Side-chain replacements in a minibinder for eukaryotic translation initiation factor 4E

Target, eukaryotic translation initiation factor 4E from Durocryptodira: MWEDNRNKRGGRWLITLAKQQRHTELDRFWLETLLCLIGETFGPYSEDVCGAVINIRAKGDKIAVWTREAENRDGVTHIGRVYKERLGLSHKVVIGYQAHADTATKSGSLTKNKFVV

Starting binder, 84 residues: MSAREERYARKVREAYLEFLRALKKAGGEDKEAVKRGTRALKEVYRAALADPDLSEAQARRVLSKVLSEILEENPDITIPIPKD

The predicted pose of the binder on its target:
Amino acid sequence: MWEDNRNKRGGRWLITLAKQQRHTELDRFWLETLLCLIGETFGPYSEDVCGAVINIRAKGDKIAVWTREAENRDGVTHIGRVYKERLGLSHKVVIGYQAHADTATKSGSLTKNKFVV
Amino acid sequence: MSAREERYARKVREAYLEFLRALKKAGGEDKEAVKRGTRALKEVYRAALADPDLSEAQARRVLSKVLSEILEENPDITIPIPKD
């Protein structure tokens, strides 16, 4: 319910894990994600974080951090950079932010990243 | 695992499962129950960090183990941060 109201204005930083990452990275990524949420890690932009989601799938696992306002470029990009750092991802790895409005309008295969870090 | 680590693990498991139960029961619409669950998780972790006999590394390892166990039974988890 709360997620439905936020889907029109918000978006998510999405982490897509390869199959082999389930055994090596998934638990650590989920732990760090949870600690970011309960620790208010994002400074002045912590109030923009709506929550996190994890989905375990045979096709590939996903973790996402949702934010309430996709148009808040400074806040969204700050959250993404801090989150990437907390996950310990190499600077060579790129993660993307998807606005919910774009996902709701088009099929998922046509959704492009609004931001990348 | 020490007795302190076992006690911490039980508290984390209880707090996280209670949070999930509150979320499922209310469908996420009971904002007060969700806030209580989130606060309980925060308090349990902060208490572990304040314990002179637990390191942060030990607290993180125990939390990770409990989260992994819960994921085996719950392949889809949403953790909302309630806003006023």

The site combines a helical face of the target with the edge of a β-sheet. On the helical face, target residues Trp30, Leu31, Leu34, Leu35, Leu37 and Ile38 form a hydrophobic surface bordered by the acidic Asp27 and Glu32. Along the sheet edge and the adjoining loop, target residues Cys50 to Ile56 offer backbone groups for hydrogen bonding. The starting binder sets its helices against the hydrophobic surface and runs a strand, residues 76 to 80, alongside the sheet.

All structures here are predicted, and every binding outcome is computed from them rather than measured. Each variant makes one replacement in the binder and is compared with the running best, which at first is the starting design.

Variant 1. Asp76Met is predicted to be harmless. On the binder's strand, Asp76 hydrogen-bonds to target Asn55 and forms a salt bridge with target Arg57. Methionine gives up these polar interactions and simply rests against Asn55. They appear to be dispensable, perhaps because water can serve such groups about as well as a protein partner does. The starting design remains the running best.

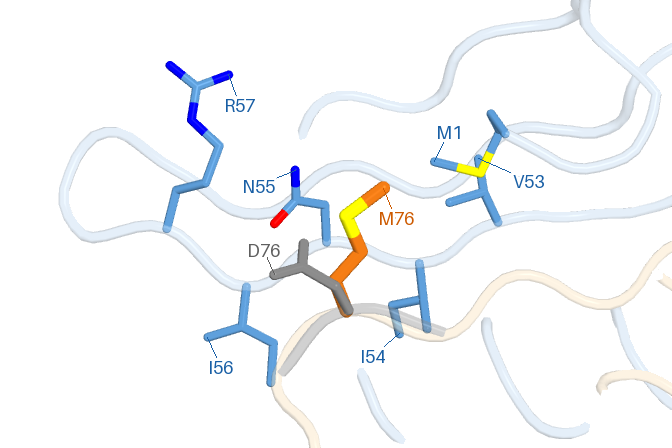
Asp76Met, with the old side chain in gray, the new one in orange, and target residues including Asn55 and Arg57 in blue. Each close-up shows one of several predicted models, with close polar atoms joined by dashes; the text counts only contacts that most of the models share.

Variant 2. Ile77Asn comes out behind in the prediction. Ile77, next along the strand, lies against target Trp30 and Ile54 and shares a backbone hydrogen bond with Ile54. Asparagine only grazes Ile54, and the backbone bond is gone. Nearby, binder Pro75 and Thr78 lose their packing with target Ile56 and Val53, which suggests that the cost comes from a loosened strand.

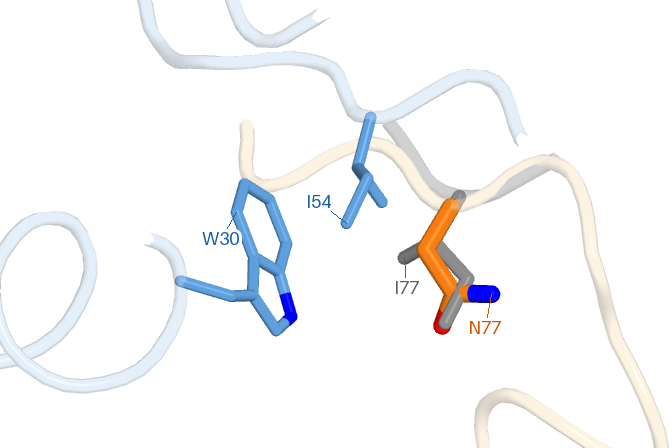
Ile77Asn beside target Trp30 and Ile54.

Variant 3. Ser68Asn leaves predicted binding about where it was. Ser68, in the binder's third helix, hydrogen-bonds to target Asp27, while asparagine stays in contact with Asp27 without that bond. This polar link at the border of the hydrophobic face seems to contribute little, and the running best keeps its serine.

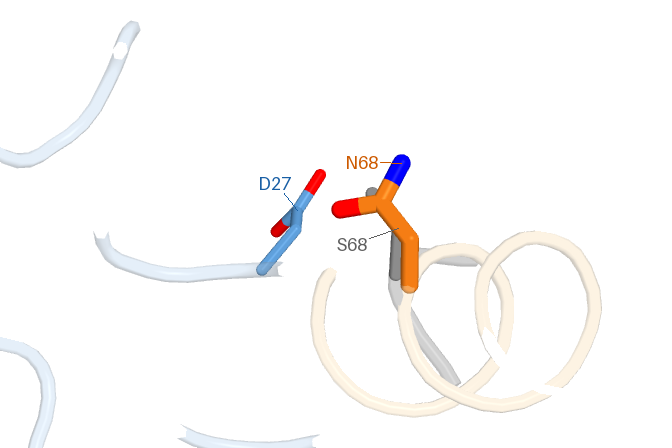
Ser68Asn with target Asp27.

Variant 4. Asp76Arg comes out level in the prediction. Reversing the charge removes the salt bridge to target Arg57 and the hydrogen bond to target Asn55. The long arginine instead lies along Asn55 and pairs with target Glu3. One ion pair may stand in for the other, although the methionine result suggests that neither is needed. The replacement is not carried forward.

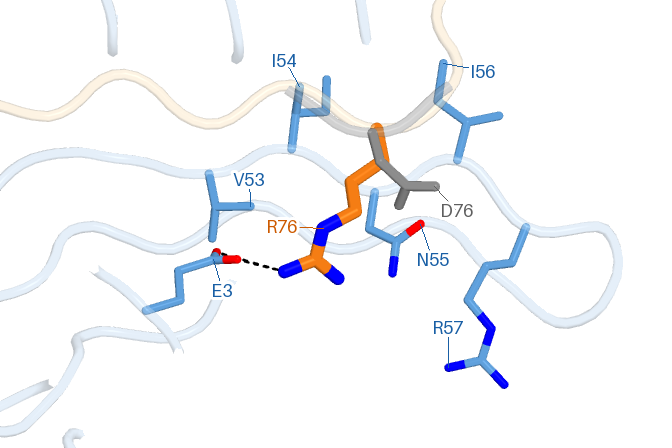
Asp76Arg among target residues including Glu3, Asn55 and Arg57.

Variant 5. Tyr45Glu gives a poorer predicted binder. From the second helix, the ring of Tyr45 covers target Leu35 and Ile38, which glutamate hardly reaches. The likely penalty is lost hydrophobic contact, together with a carboxylate placed beside side chains that cannot compensate for its charge.

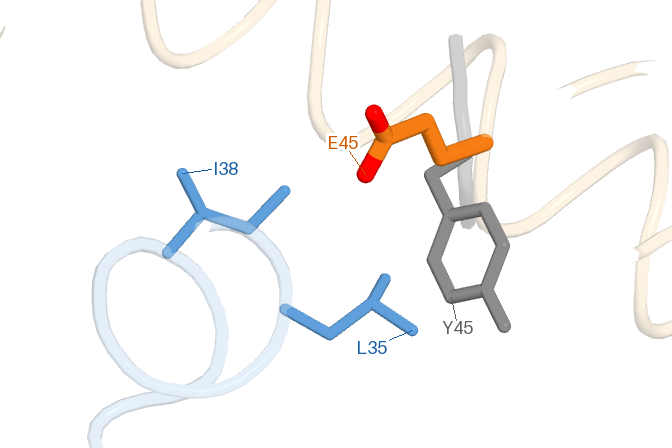
Tyr45Glu opposite target Leu35 and Ile38.

Variant 6. Asp76His makes no appreciable difference to the prediction. Histidine keeps a hydrogen bond to target Asn55 and also packs against it, but the salt bridge with target Arg57 is absent. Acidic, basic, hydrophobic and aromatic side chains thus fare alike at this strand position, and Asp76 stays.

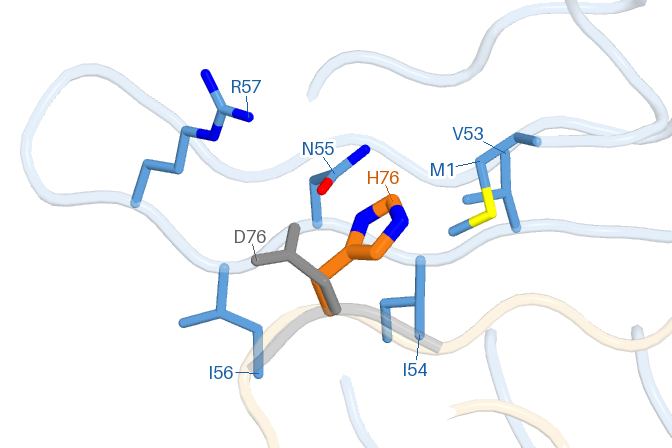
Asp76His alongside target Met1 and the stretch from Val53 to Arg57.

Variant 7. Ile77Asp is predicted to be harmless. Aspartate loses isoleucine's packing with target Ile54, yet keeps the backbone hydrogen bond to it and still contacts target Trp30. Set beside Ile77Asn, this suggests that intact strand pairing matters more here than a hydrophobic side chain. The contacts do not explain why aspartate preserves the pairing when the similarly shaped asparagine does not. The running best is unchanged.

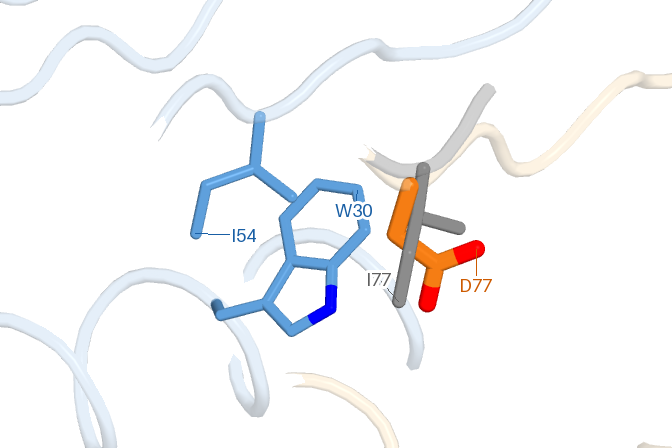
Ile77Asp with target Trp30 and Ile54.

Variant 8. Ile79Gln is predicted to be harmful. Ile79 joins the two parts of the site: its backbone hydrogen-bonds to target Ala52 on the sheet edge, while its side chain nestles among target Trp30, Leu34 and Leu37. Glutamine makes no consistent contact with the target, and binder Leu67, Ile77 and Thr78 also lose some packing. A polar amide is probably a poor match for this hydrophobic cluster, leaving the strand without an anchor.

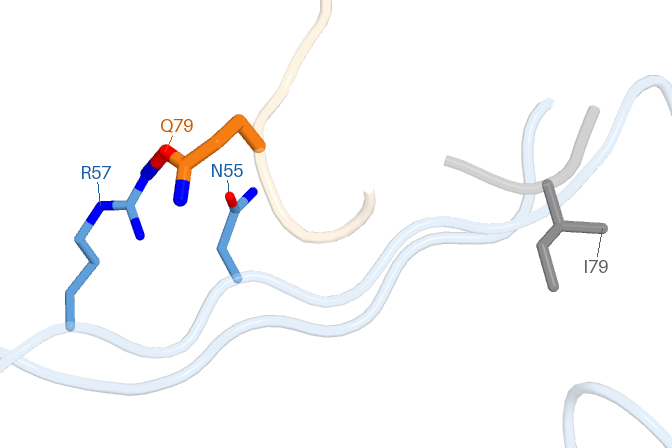
Ile79Gln, with the old binder superimposed on the new pose and target Asn55 and Arg57 drawn.

Variant 9. With Ile81Leu, predicted binding is about the same. In the loop after the binder's strand, either side chain sits against target Leu37 and Cys50, and the backbone hydrogen bond to Cys50 persists. Leucine also reaches target Val49, without evident benefit. The two isomers appear to do the same job, and Ile81 is retained.

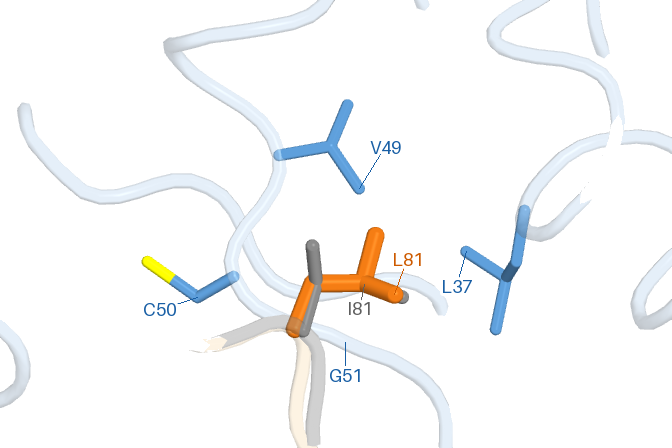
Ile81Leu near target Leu37, Val49, Cys50 and Gly51.

Variant 10. Tyr45Leu comes out ahead in the prediction. Tyrosine contacts target Leu35 and Ile38, whereas leucine meets only Ile38, so added contact does not account for the gain. A compact, wholly nonpolar side chain may fit this aliphatic patch more comfortably than a phenol ring, and leucine also favors the helical backbone it sits on. That reading agrees with the poorer result for glutamate. Tyr45Leu becomes the running best.

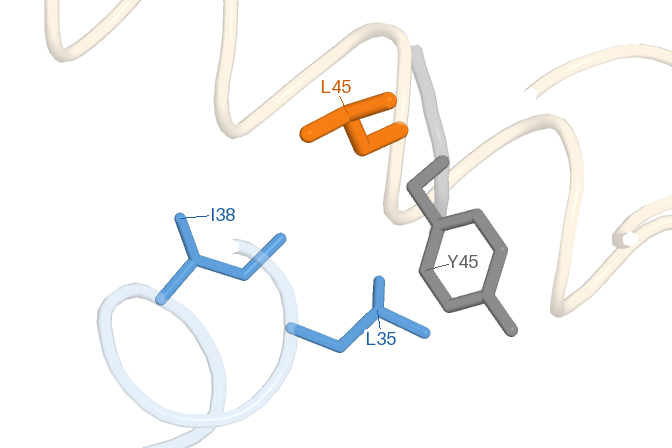
Tyr45Leu with target Leu35 and Ile38.

Variant 11. Asp53Glu is neutral in the prediction. This position lies in a binder loop, and neither acid has a persistent contact with the target. Lengthening the side chain while keeping its charge would be expected to matter little there. The replacement is not kept.

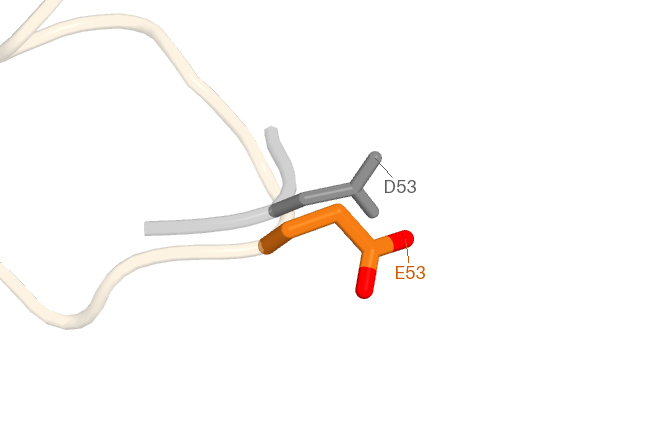
Asp53Glu, with no target residue near enough to be drawn.

Variant 12. Tyr16Phe neither helps nor harms predicted binding. Tyr16 reaches from the first helix to hydrogen-bond with target Trp30. Phenylalanine lacks the hydroxyl and instead leans on target Leu34. Either the bond is worth little or the new nonpolar contact offsets its loss. The running best retains tyrosine.

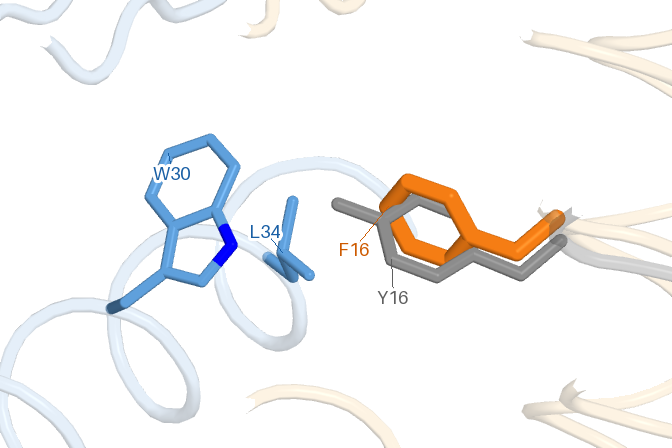
Tyr16Phe beside target Trp30 and Leu34.

Variant 13. Thr38Trp gives a far better predicted binder. Thr38, in the binder's second helix, has no lasting contact with the target. The much larger tryptophan spans the gap to target Leu37 and Ile38, and binder Ile81 gains a contact with target Gly51. The indole probably helps by burying hydrophobic surface that threonine is too short to cover. The running best is now Thr38Trp + Tyr45Leu.

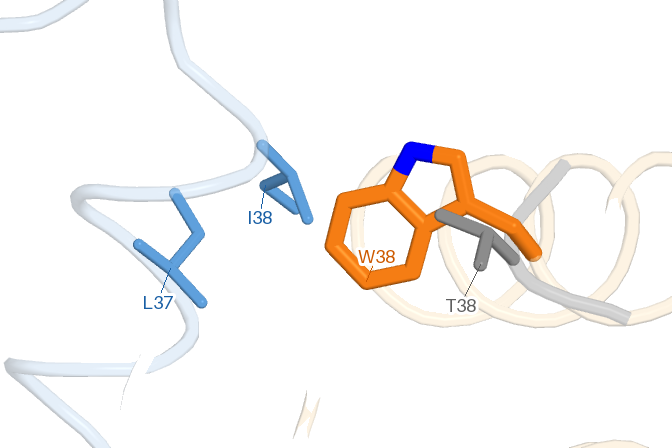
Thr38Trp opposite target Leu37 and Ile38.

Variant 14. Tyr16Leu is predicted to be harmless. The hydrogen bond to target Trp30 disappears again, and leucine forms no regular target contact in its place. Taken with the phenylalanine variant, this implies that position 16 adds little to the interface. The replacement is not carried forward.

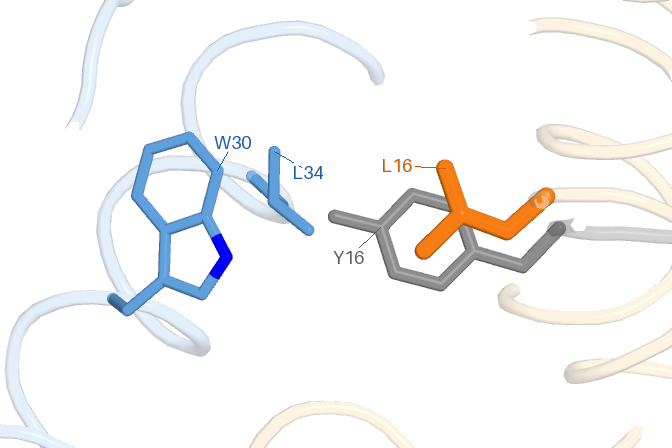
Tyr16Leu with target Trp30 and Leu34.

Variant 15. Leu45Gln falls behind the running best in the prediction. Glutamine still contacts target Ile38, as leucine does, but brings a polar amide to a hydrocarbon surface. Farther off, binder Tyr16 loses its hydrogen bond to target Trp30, and binder Leu71 trades target Leu26 and Ile56 for Trp30. Across the side chains tried at position 45, nonpolar character seems to matter more than merely touching the target.

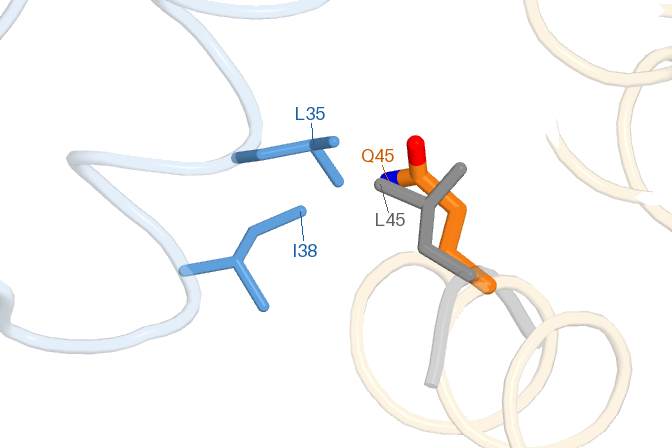
Leu45Gln near target Leu35 and Ile38.

Variant 16. Ile79His is a far poorer predicted binder. Histidine leaves the cluster of target Trp30, Leu34 and Leu37, and its backbone pairs with target Ile54 instead of Ala52. The binder's pose shifts, and binder Pro75 loses both its backbone bond and its packing with target Ile56. As with glutamine, a more polar side chain appears unable to take isoleucine's place, and here the strand seems to slip out of register.

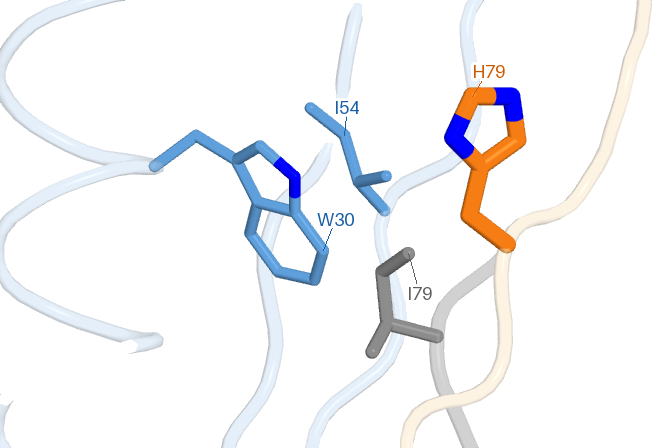
Ile79His, with the old binder overlaid on the new pose and target Trp30 and Ile54 drawn.

Variant 17. Ser64Tyr is predicted to be harmful. Ser64, in the third helix, only brushes target Asp27 and Leu31. Tyrosine presses against target Asp27 and Arg28, but among other rearrangements binder Leu49 and Arg60 lose their packing with target Leu35 and Leu31. The bulky ring may act as a wedge, gaining contact at the polar rim while disturbing the fit over the hydrophobic face.

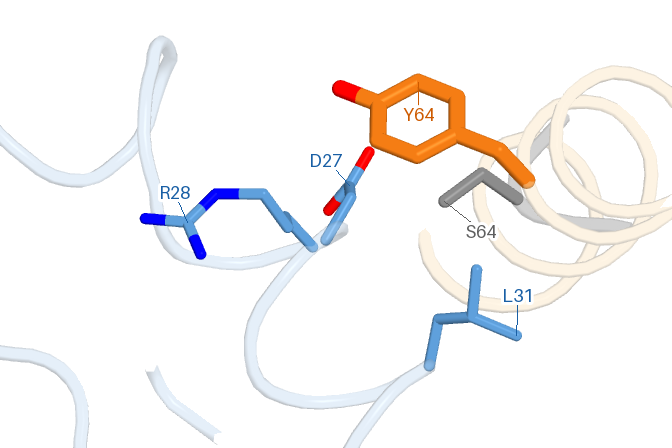
Ser64Tyr among target Asp27, Arg28 and Leu31.

Variant 18. Leu71Arg comes out about even in the prediction. In the running best, this third-helix leucine contacts target Leu26, Ile54 and Ile56. Arginine keeps Leu26 and Ile56 and forms a salt bridge with target Asp27, but also approaches the like charge of target Arg22. The pose shifts, and binder Ile77 takes over from Pro75 as the backbone partner of target Ile56. Gains and losses plausibly cancel, and Leu71 stays.

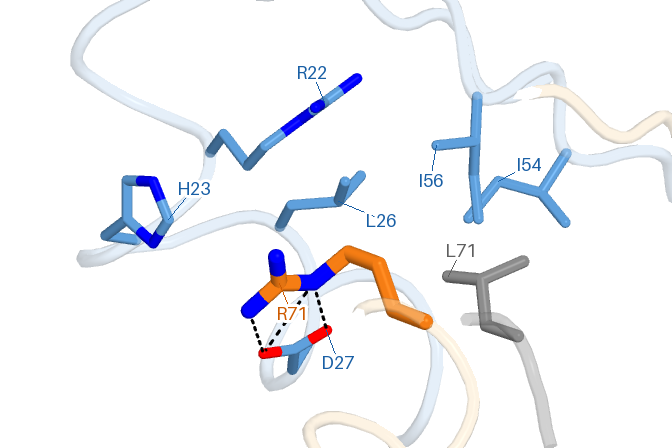
Leu71Arg with target residues including Arg22, Leu26, Asp27 and Ile56.

Variant 19. Ile77Leu leaves the prediction essentially unchanged. Leucine loses isoleucine's contact with target Trp30 but holds both the packing and the backbone hydrogen bond with target Ile54. This again suggests that position 77 accepts replacements that preserve the strand pairing. The replacement is not adopted.

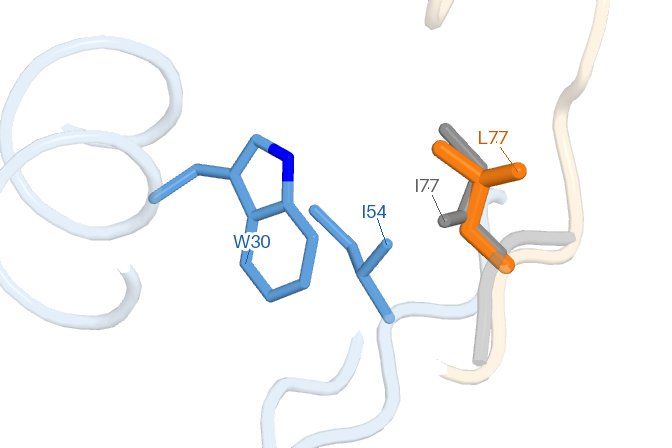
Ile77Leu next to target Trp30 and Ile54.

The best design overall is Thr38Trp + Tyr45Leu, a far better predicted binder than the start, with a confidently modelled interface.

Its sequence: MSAREERYARKVREAYLEFLRALKKAGGEDKEAVKRGWRALKEVLRAALADPDLSEAQARRVLSKVLSEILEENPDITIPIPKD

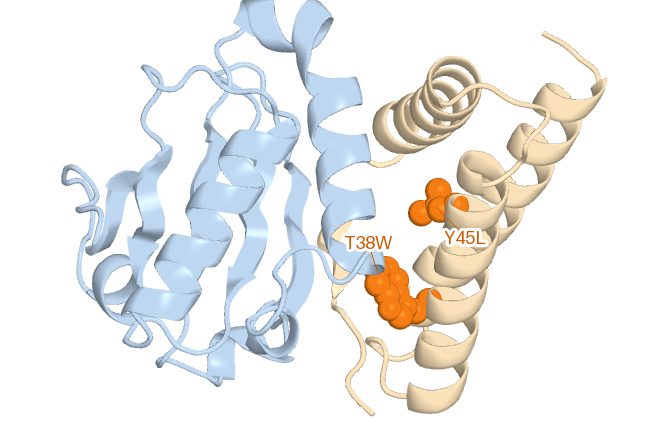
The whole final complex, with the target in pale blue, the binder in pale orange, and the side chains from Thr38Trp + Tyr45Leu as orange spheres.

Against this target, the predictions favor a binder that covers the hydrophobic helical face while pairing a strand with the sheet edge. On the binder's second helix, they favor a large hydrophobic side chain at position 38, where tryptophan reaches target Leu37 and Ile38, and a compact aliphatic one at position 45, where leucine meets target Ile38. Binder Leu63 and Leu67 cover more of that face, around target Leu31, although no variant tests them.

Along the strand, the predictions favor isoleucine at binder position 79, seated among target Trp30, Leu34 and Leu37, with backbone hydrogen bonds running from binder residues 75, 77, 79 and 81 to target Ile56, Ile54, Ala52 and Cys50, respectively. Binder position 77 accepts isoleucine, leucine or aspartate, and position 81 isoleucine or leucine. Binder positions 16, 53, 68, 71 and 76 tolerate the replacements tried, and new salt bridges from 71 or 76 bring no predicted gain. The binder choices to avoid, by these predictions, are polar side chains such as glutamine or histidine at 79, glutamate or glutamine at 45, asparagine at 77, and a bulky tyrosine at 64.